# Side-chain substitutions in a nanobody against a mycobacterial phosphatase

The surface covered by the binder lay on low molecular weight protein-tyrosine phosphatase A from *Mycobacterium bovis*. It consisted mostly of loops, with a few helical residues, and presented a mixture of aromatic, polar and charged side chains.

Target sequence: MSDPLHVTFVCTGNICRSPMAEKMFAQQLRHRGLGDAVRVTSAGTGNWHVGSCADERAAGVLRAHGYPTDHRAAQVGTEHLAADLLVALDRNHARLLRQLGVEAARVRMLRSFDPRSGTHALDVEDPYYGDHSDFEEVFAVIESALPGLHDWVDERLARNGPS

The binder was a nanobody (VHH) of 123 residues, with three complementarity-determining regions (CDRs) supported by a framework.

Starting sequence: QLQLQESGPGLVKPSETLSLTCTVSGGSVLERKVGWGWIRQPPGKGLEWIGDINHSRSAYYNPSLENRVTISVDTSKNQFSLKLSSVTAADTAVYYCARFDPNGQTPPGIDVRGQGTLVTVSS

The predicted pose of the binder on its target:
Amino acid sequence: MSDPLHVTFVCTGNICRSPMAEKMFAQQLRHRGLGDAVRVTSAGTGNWHVGSCADERAAGVLRAHGYPTDHRAAQVGTEHLAADLLVALDRNHARLLRQLGVEAARVRMLRSFDPRSGTHALDVEDPYYGDHSDFEEVFAVIESALPGLHDWVDERLARNGPS
Amino acid sequence: QLQLQESGPGLVKPSETLSLTCTVSGGSVLERKVGWGWIRQPPGKGLEWIGDINHSRSAYYNPSLENRVTISVDTSKNQFSLKLSSVTAADTAVYYCARFDPNGQTPPGIDVRGQGTLVTVSS
Repeated sequence: MSDPLHVTFVCTGNICRSPMAEKMFAQQLRHRGLGDAVRVTSAGTGNWHVGSCADERAAGVLRAHGYPTDHRAAQVGTEHLAADLLVALDRNHARLLRQLGVEAARVRMLRSFDPRSGTHALDVEDPYYGDHSDFEEVFAVIESALPGLHDWVDERLARNGPS
Repeated sequence: QLQLQESGPGLVKPSETLSLTCTVSGGSVLERKVGWGWIRQPPGKGLEWIGDINHSRSAYYNPSLENRVTISVDTSKNQFSLKLSSVTAADTAVYYCARFDPNGQTPPGIDVRGQGTLVTVSS
């Protein structure tokens, strides 16, 4: 089985939160030598921004931290719903994915991967109508959660390892 | 109580600029964590998002319209506006101004909307 593990990040517009998570996680995987083993995408539950680049404020934060910024917003479709893991940025995204038929076991909230978050306040707030500091906060929250997501990937790849 | 009211000409000639203003009462265009923007509904079609702008004047536009659209804010009048240049008959629609609140809905929705104003593009 040569298909890569597929992880997709889901938010509402796919111009702020989920593109940041996608670019950060994909780049970190590439630096670990896992770029061919794991496919990373992102999408939005809404269609307002389909075809848009990432929000320039999100792109600015990514760029300042050395991450790629190329992106075109997409709405959640069949390819995303078939992902091995769908990472929801907030509880409404998670509920909508389950309403679309995704098994609960394949839907996780992003902050559930951060052991420092506990069991409450797992939403990543939408920074779209905020200012620069809101975008820096989103970046920090994602950065704090990604190590746990890397652990999840490592566990899955070990199941499919060199046997 | 927050209310939004569209104003502007109901008839615009082809190739000219469509210009609409939204007056905000019972609230402020400087309200943080919300967006102020425009949607339209062409005859017999669904709603189309045009664009929105936040308290810091960052504006975002529908890619299909972005080279023709400007949304701006006049804080002294508590208003925001739409300019859509080079109009054709395809731009005939009911235009609504709206406040967008990402925290109350998924996908983010219009939490307050004006009653709408028909703009016809015709010679």

Residues were numbered sequentially along each chain rather than by an antibody convention. Every structure and every effect on binding came from computation, and none was measured. Each mutant was made from, and compared with, the best design so far, called the baseline. The first baseline was the starting nanobody, which could not be placed on the target with confidence.

## Pro108→Ile

Pro108→Ile, in CDR3, was predicted to be binding-neutral, leaving the design as poor as before. Neither version had a reliable binding mode, so their contacts could not be compared. Proline was retained.

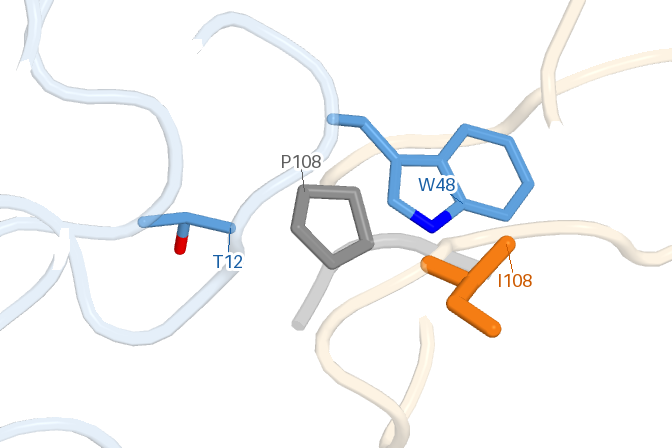
Pro108→Ile near target Thr12 and Trp48, with the old side chain in gray, the new one in orange and target residues in blue. In every panel, a dashed line is a polar contact in that particular model; the discussion ignores those that don't recur across predictions.

## Asn54→Asp

When Asn54→Asp was modeled in CDR2, the complex fared just as poorly. The substitution added a negative charge with little change in shape, and the nanobody's position remained uncertain. It was not kept.

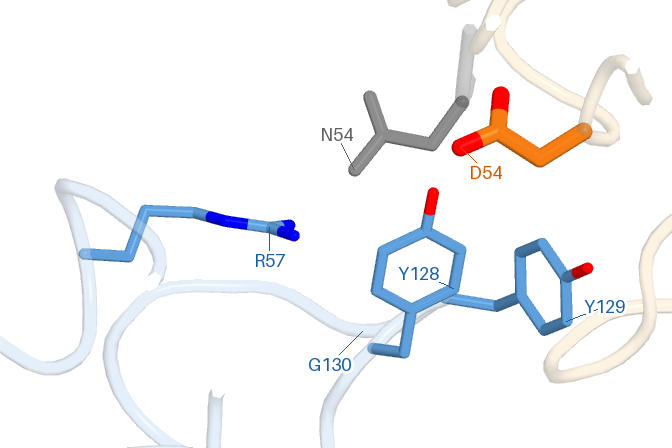
Asn54→Asp near target Arg57, Tyr128, Tyr129 and Gly130.

## Phe100→Trp

In the CDR3 mutant Phe100→Trp, predicted binding stayed at the same poor level. Enlarging the aromatic side chain produced no dependable arrangement of the two proteins, and the starting sequence remained the baseline.

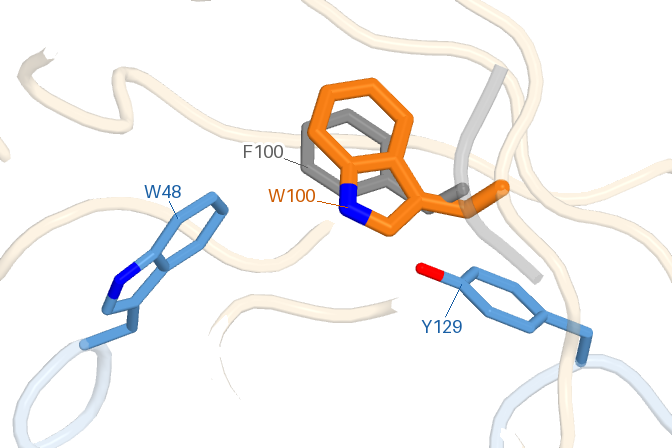
Phe100→Trp beside target Trp48 and Tyr129.

## Tyr60→His

The Tyr60→His mutant was expected to bind more avidly than the baseline. The nanobody now took up a defined position, in which His60 of CDR2 formed a hydrogen bond with target Asp55 and lay against target Tyr128. Histidine is shorter than tyrosine and carries hydrogen-bonding atoms within its ring, which plausibly suited a site with both acidic and aromatic neighbors. This mutant became the baseline.

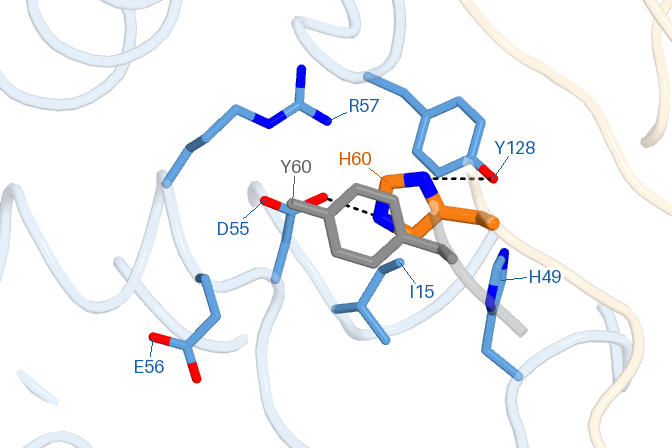
Tyr60→His among target Ile15, His49, Asp55, Glu56, Arg57 and Tyr128.

## Pro108→Leu

Engineered into the new baseline, Pro108→Leu loosened predicted binding. The CDR3 proline had rested against target Trp48, whereas the mutant could not be positioned reliably. Proline fits well against aromatic faces and restricts the backbone, and leucine may have given up either advantage. Proline stayed.

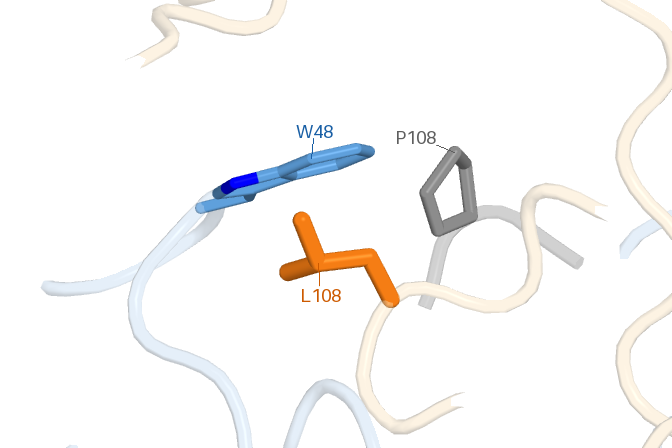
Pro108→Leu beside target Trp48.

## Arg32→Lys

Arg32→Lys, in CDR1, was predicted to leave complex formation roughly unaffected. Arginine had formed a salt bridge with target Asp131. Lysine kept the positive charge, but the mutant's structure was too uncertain to show whether the bridge survived. Arginine was retained.

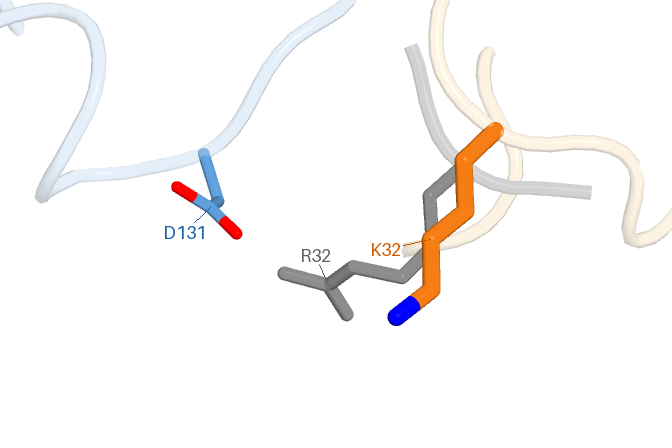
Arg32→Lys beside target Asp131.

## Phe100→Trp in the His60 background

Tried again with His60 present, Phe100→Trp was a predicted loss for binding. The binder's phenylalanine had packed against target Trp48 and Tyr129, and with tryptophan the binding mode became unclear. The larger indole ring probably crowded these neighbors, a cost that could have gone unseen when there was no defined interface to disturb. The substitution was rejected.

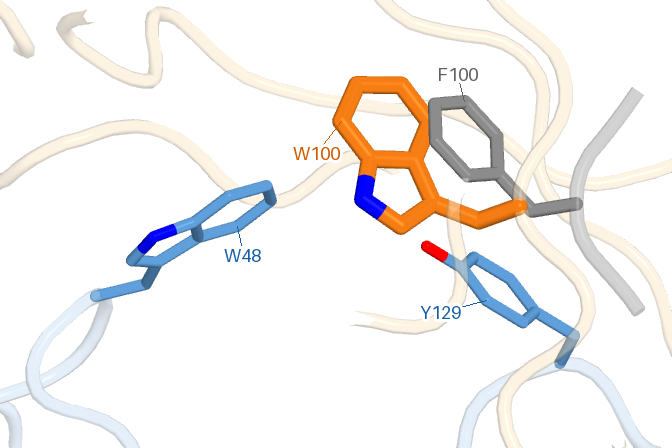
Phe100→Trp with target Trp48 and Tyr129.

## Pro102→Val

When Pro102→Val was modeled, the complex was stabilized. At this CDR3 position, proline had contacted target Tyr129, while valine packed against both Tyr129 and Asp126. Its compact branched side chain, or the removal of proline's backbone constraint, may have allowed a closer fit to that target loop. Val102 joined His60 in the baseline.

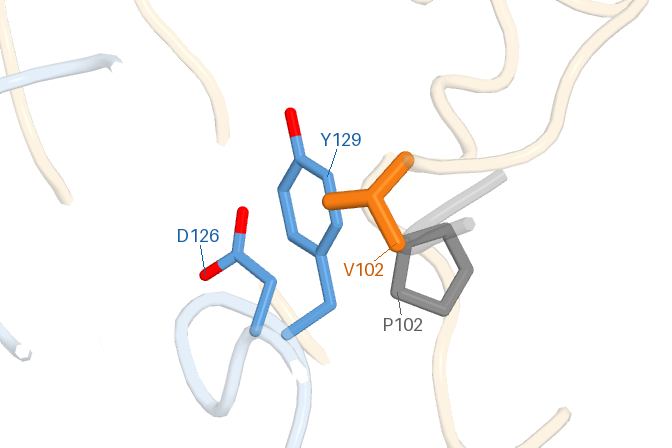
Pro102→Val beside target Asp126 and Tyr129.

## Leu30→Ser

In the Leu30→Ser mutant, predicted binding was slightly enhanced. Neither the hydrophobic leucine nor the small, polar serine made persistent contact with the target from this CDR1 position, so the contacts did not explain the gain. Ser30 was carried forward.

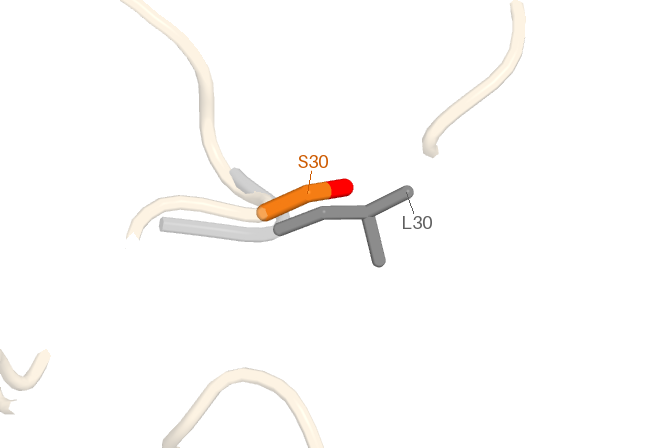
Leu30→Ser, with no target residue close enough to be shown.

## His55→Val

The His55→Val mutant was expected to bind less avidly than the baseline. The CDR2 histidine had only grazed target Tyr129, Gly130 and Asp131, yet its replacement left the nanobody's placement in doubt. Such light contacts offered little explanation, although the ring's shape or polarity may have mattered. Histidine was kept.

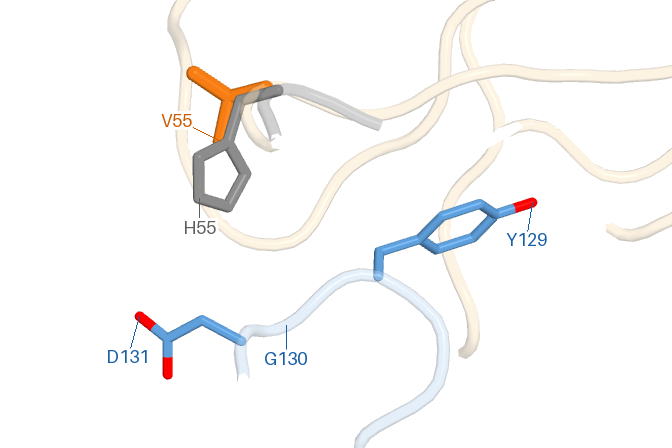
His55→Val near target Tyr129, Gly130 and Asp131.

## Lys33→Met

Introduced into the baseline, Lys33→Met greatly loosened predicted binding. The CDR1 lysine had made a salt bridge with target Asp134, and without it no credible binding mode emerged. Methionine resembles lysine in being long and flexible but has no charge, which pointed to the lost ion pair as the cause. The mutant was discarded.

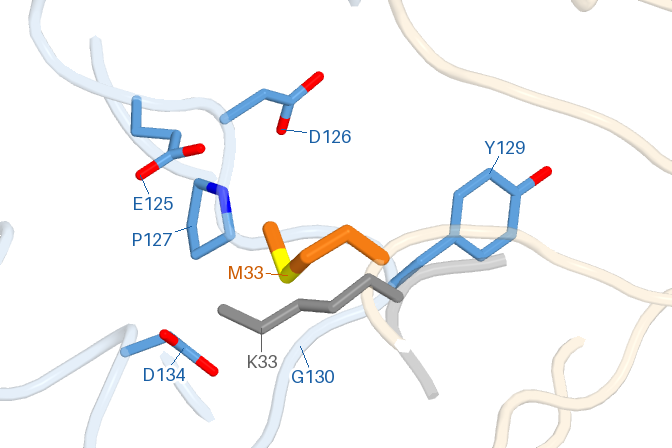
Lys33→Met near target Asp134, Glu125, Asp126 and neighboring residues.

## Gln105→Ser

Gln105→Ser left computed complex formation essentially unchanged. Neither side chain engaged the target consistently from this CDR3 position. Elsewhere, binder Asn54 stopped packing against target Tyr129, at no evident net cost. Glutamine remained in the baseline.

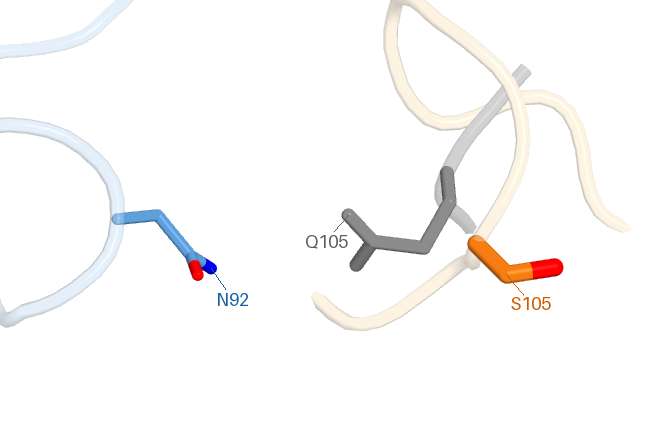
Gln105→Ser near target Asn92.

## His55→Asn

His55→Asn was a predicted loss for binding. Histidine's glancing contacts with target Tyr129, Gly130 and Asp131 again gave way to an ill-defined complex. Because polar asparagine and nonpolar valine both fell short, polarity alone seemed insufficient, and the size or hydrogen-bonding geometry of the imidazole ring may have been needed. His55 stayed.

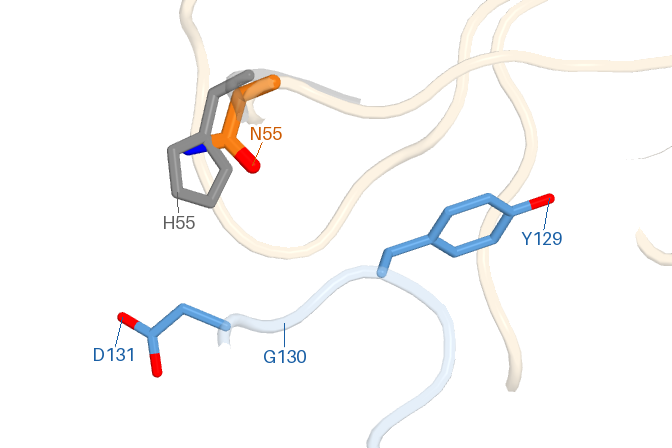
His55→Asn near target Tyr129, Gly130 and Asp131.

## Ser58→His

Modeling Ser58→His in CDR2 gave a more stable complex. Serine had scarcely reached target Arg57, whereas histidine packed against both Glu56 and Arg57 in a target helix. The larger side chain apparently filled unused space, enough to outweigh the loss of a hydrogen bond between binder Asn54 and the backbone of target Tyr129. His58 entered the baseline.

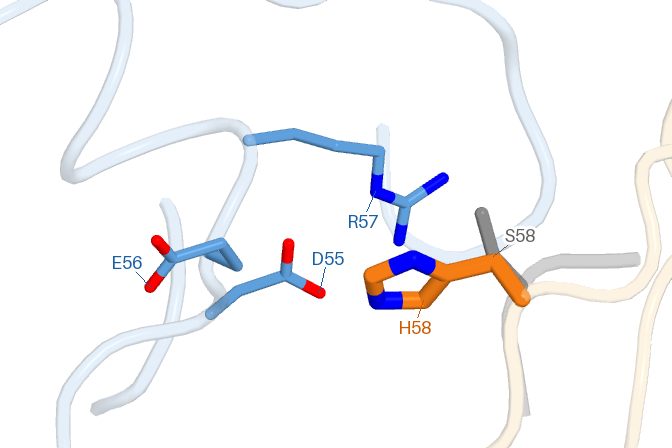
Ser58→His beside target Asp55, Glu56 and Arg57.

## Phe100→Leu

In the Phe100→Leu mutant, predicted binding was preserved. Leucine kept the contact with target Tyr129 but lost that with Trp48. Hydrogen bonds appeared elsewhere, linking binder Asn54 to the backbone of target Tyr129, the backbone of binder Asn103 to target Asn92, and binder Gln105 to target Arg95. These may have offset the reduced packing. The site seemed to accommodate a smaller side chain more readily than a larger one, but without a gain phenylalanine was retained.

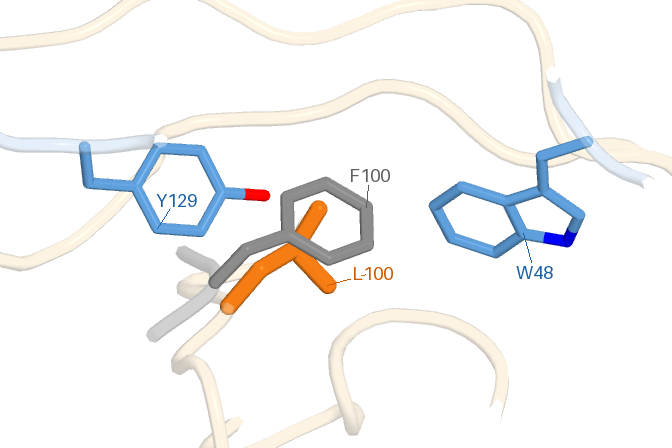
Phe100→Leu beside target Trp48 and Tyr129.

## Asn54→Asp in the His58 background

Made from the current baseline, the Asn54→Asp mutant was expected to bind less avidly. The binder residue exchanged a hydrogen bond to the backbone of target Gly130 for a salt bridge with target Arg57. Aspartate lacks the amide's hydrogen-bond donor and is costly to remove from water, and the new ion pair may not have repaid those penalties on a largely acidic surface. Asparagine was kept.

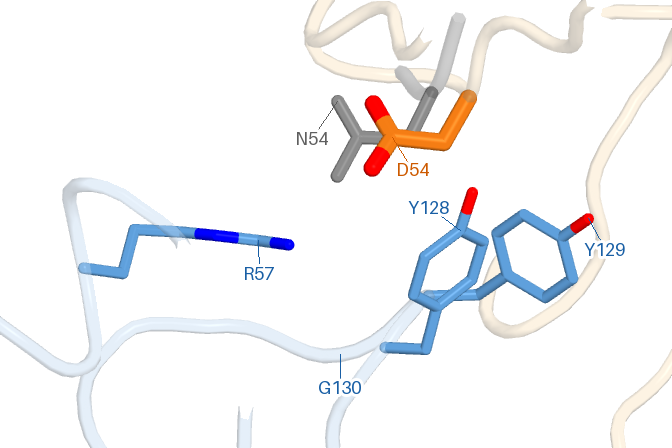
Asn54→Asp among target Arg57, Tyr128, Tyr129 and Gly130.

## Asn54→Gln

Built into the baseline, Asn54→Gln preserved predicted binding. Glutamine maintained the hydrogen bond to the backbone of target Gly130, added others to target Arg57 and the Tyr129 backbone, and packed against Tyr129. However, binder Arg32 lost its salt bridge with target Asp131, possibly canceling these gains. A neutral amide of either length appeared acceptable, and the baseline was unchanged.

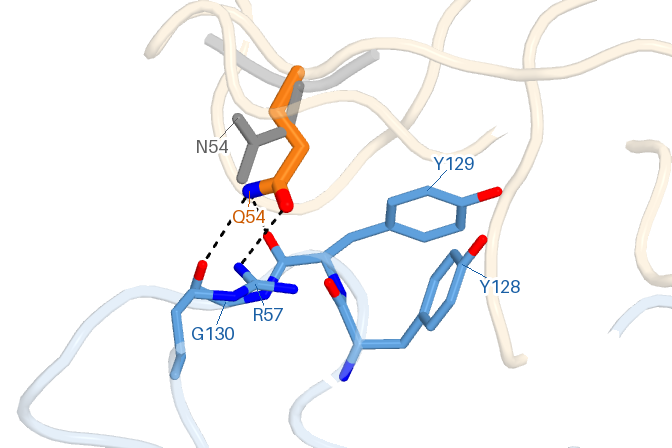
Asn54→Gln among target Arg57, Tyr128, Tyr129 and Gly130.

## Val102→Lys

Val102→Lys was predicted to disfavor complex formation. Lysine retained valine's packing against target Asp126 and Tyr129, reached Tyr128 and formed a salt bridge with Asp126. Binder Lys33 also gained a salt bridge with target Glu125, binder Asn54 a hydrogen bond to the target Tyr129 backbone, and binder His55 packing against target Gly130. Binder Pro63, however, lost contact with target His49.

The richer set of contacts did not account for the result. Confining a long, charged side chain may have cost more than the new interactions returned. Valine stayed.

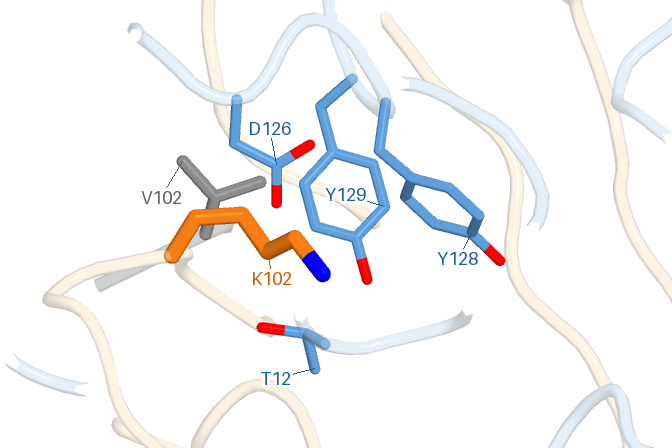
Val102→Lys near target Thr12, Asp126, Tyr128 and Tyr129.

## Lys33→Arg

Lys33→Arg was computed to be binding-neutral. Arginine reproduced lysine's salt bridge with target Asp134. Taken with the large loss for methionine, this suggested that positive charge mattered more here than the shape of the group carrying it. Lysine was retained.

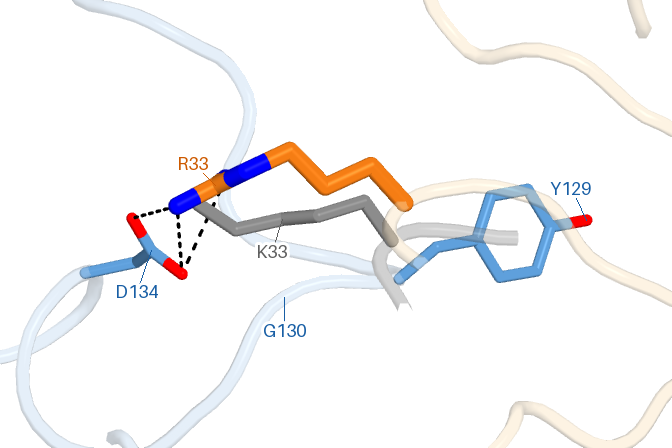
Lys33→Arg near target Tyr129, Gly130 and Asp134.

## The resulting design and the target's preferences

The best design was Leu30→Ser + Ser58→His + Tyr60→His + Pro102→Val. Its predicted binding was far better than that of the starting nanobody, although its interface was modeled with only moderate confidence.

Final sequence: QLQLQESGPGLVKPSETLSLTCTVSGGSVSERKVGWGWIRQPPGKGLEWIGDINHSRHAHYNPSLENRVTISVDTSKNQFSLKLSSVTAADTAVYYCARFDVNGQTPPGIDVRGQGTLVTVSS

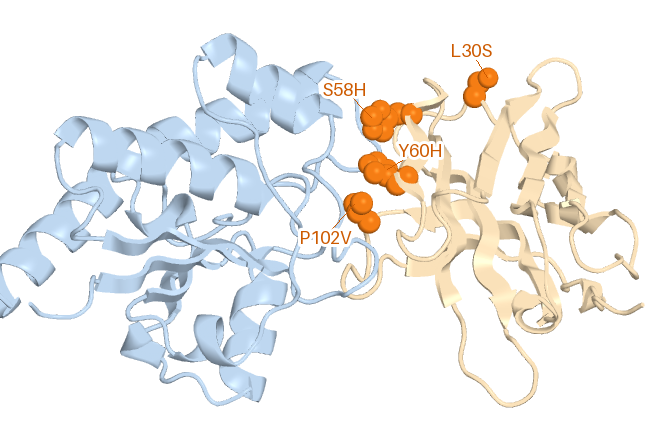
The whole final complex, with the target in pale blue, the binder in pale orange and the side chains that differ from the start as orange spheres.

The predictions favored a binder that fitted rings and compact hydrophobic groups against target Trp48, His49, Tyr128 and Tyr129. Binder Phe100, Pro107 and Pro108 met target Trp48, as did framework Trp49, which also joined binder Pro63 against target His49. Binder Phe100 and Val102 covered target Tyr129, while binder Thr106 reached target Thr45 and Leu96. The preferred choices among those tried were phenylalanine or leucine at position 100, valine at 102 and proline at 108.

In CDR2, the predictions favored histidine at 60, hydrogen-bonded to target Asp55 and Tyr128; at 58, against target Glu56 and Arg57; and at 55, which in the final model formed a hydrogen bond with target Asp131. They also favored a neutral amide at 54 to engage the target backbone. Binder Asp52 hydrogen-bonded to target Tyr128 and Tyr129 but was never varied. In CDR1, positive side chains at 32 and 33 complemented target Asp131 and Asp134, with the stronger evidence at 33.

The changes to avoid, according to the predictions, were removing the charge at 33, replacing histidine at 55 with valine or asparagine, and introducing aspartate at 54, tryptophan at 100, lysine at 102 or leucine at 108. A new salt bridge did not by itself improve predicted binding, whereas the clear gains came from modestly sized side chains that appeared to fit their neighbors.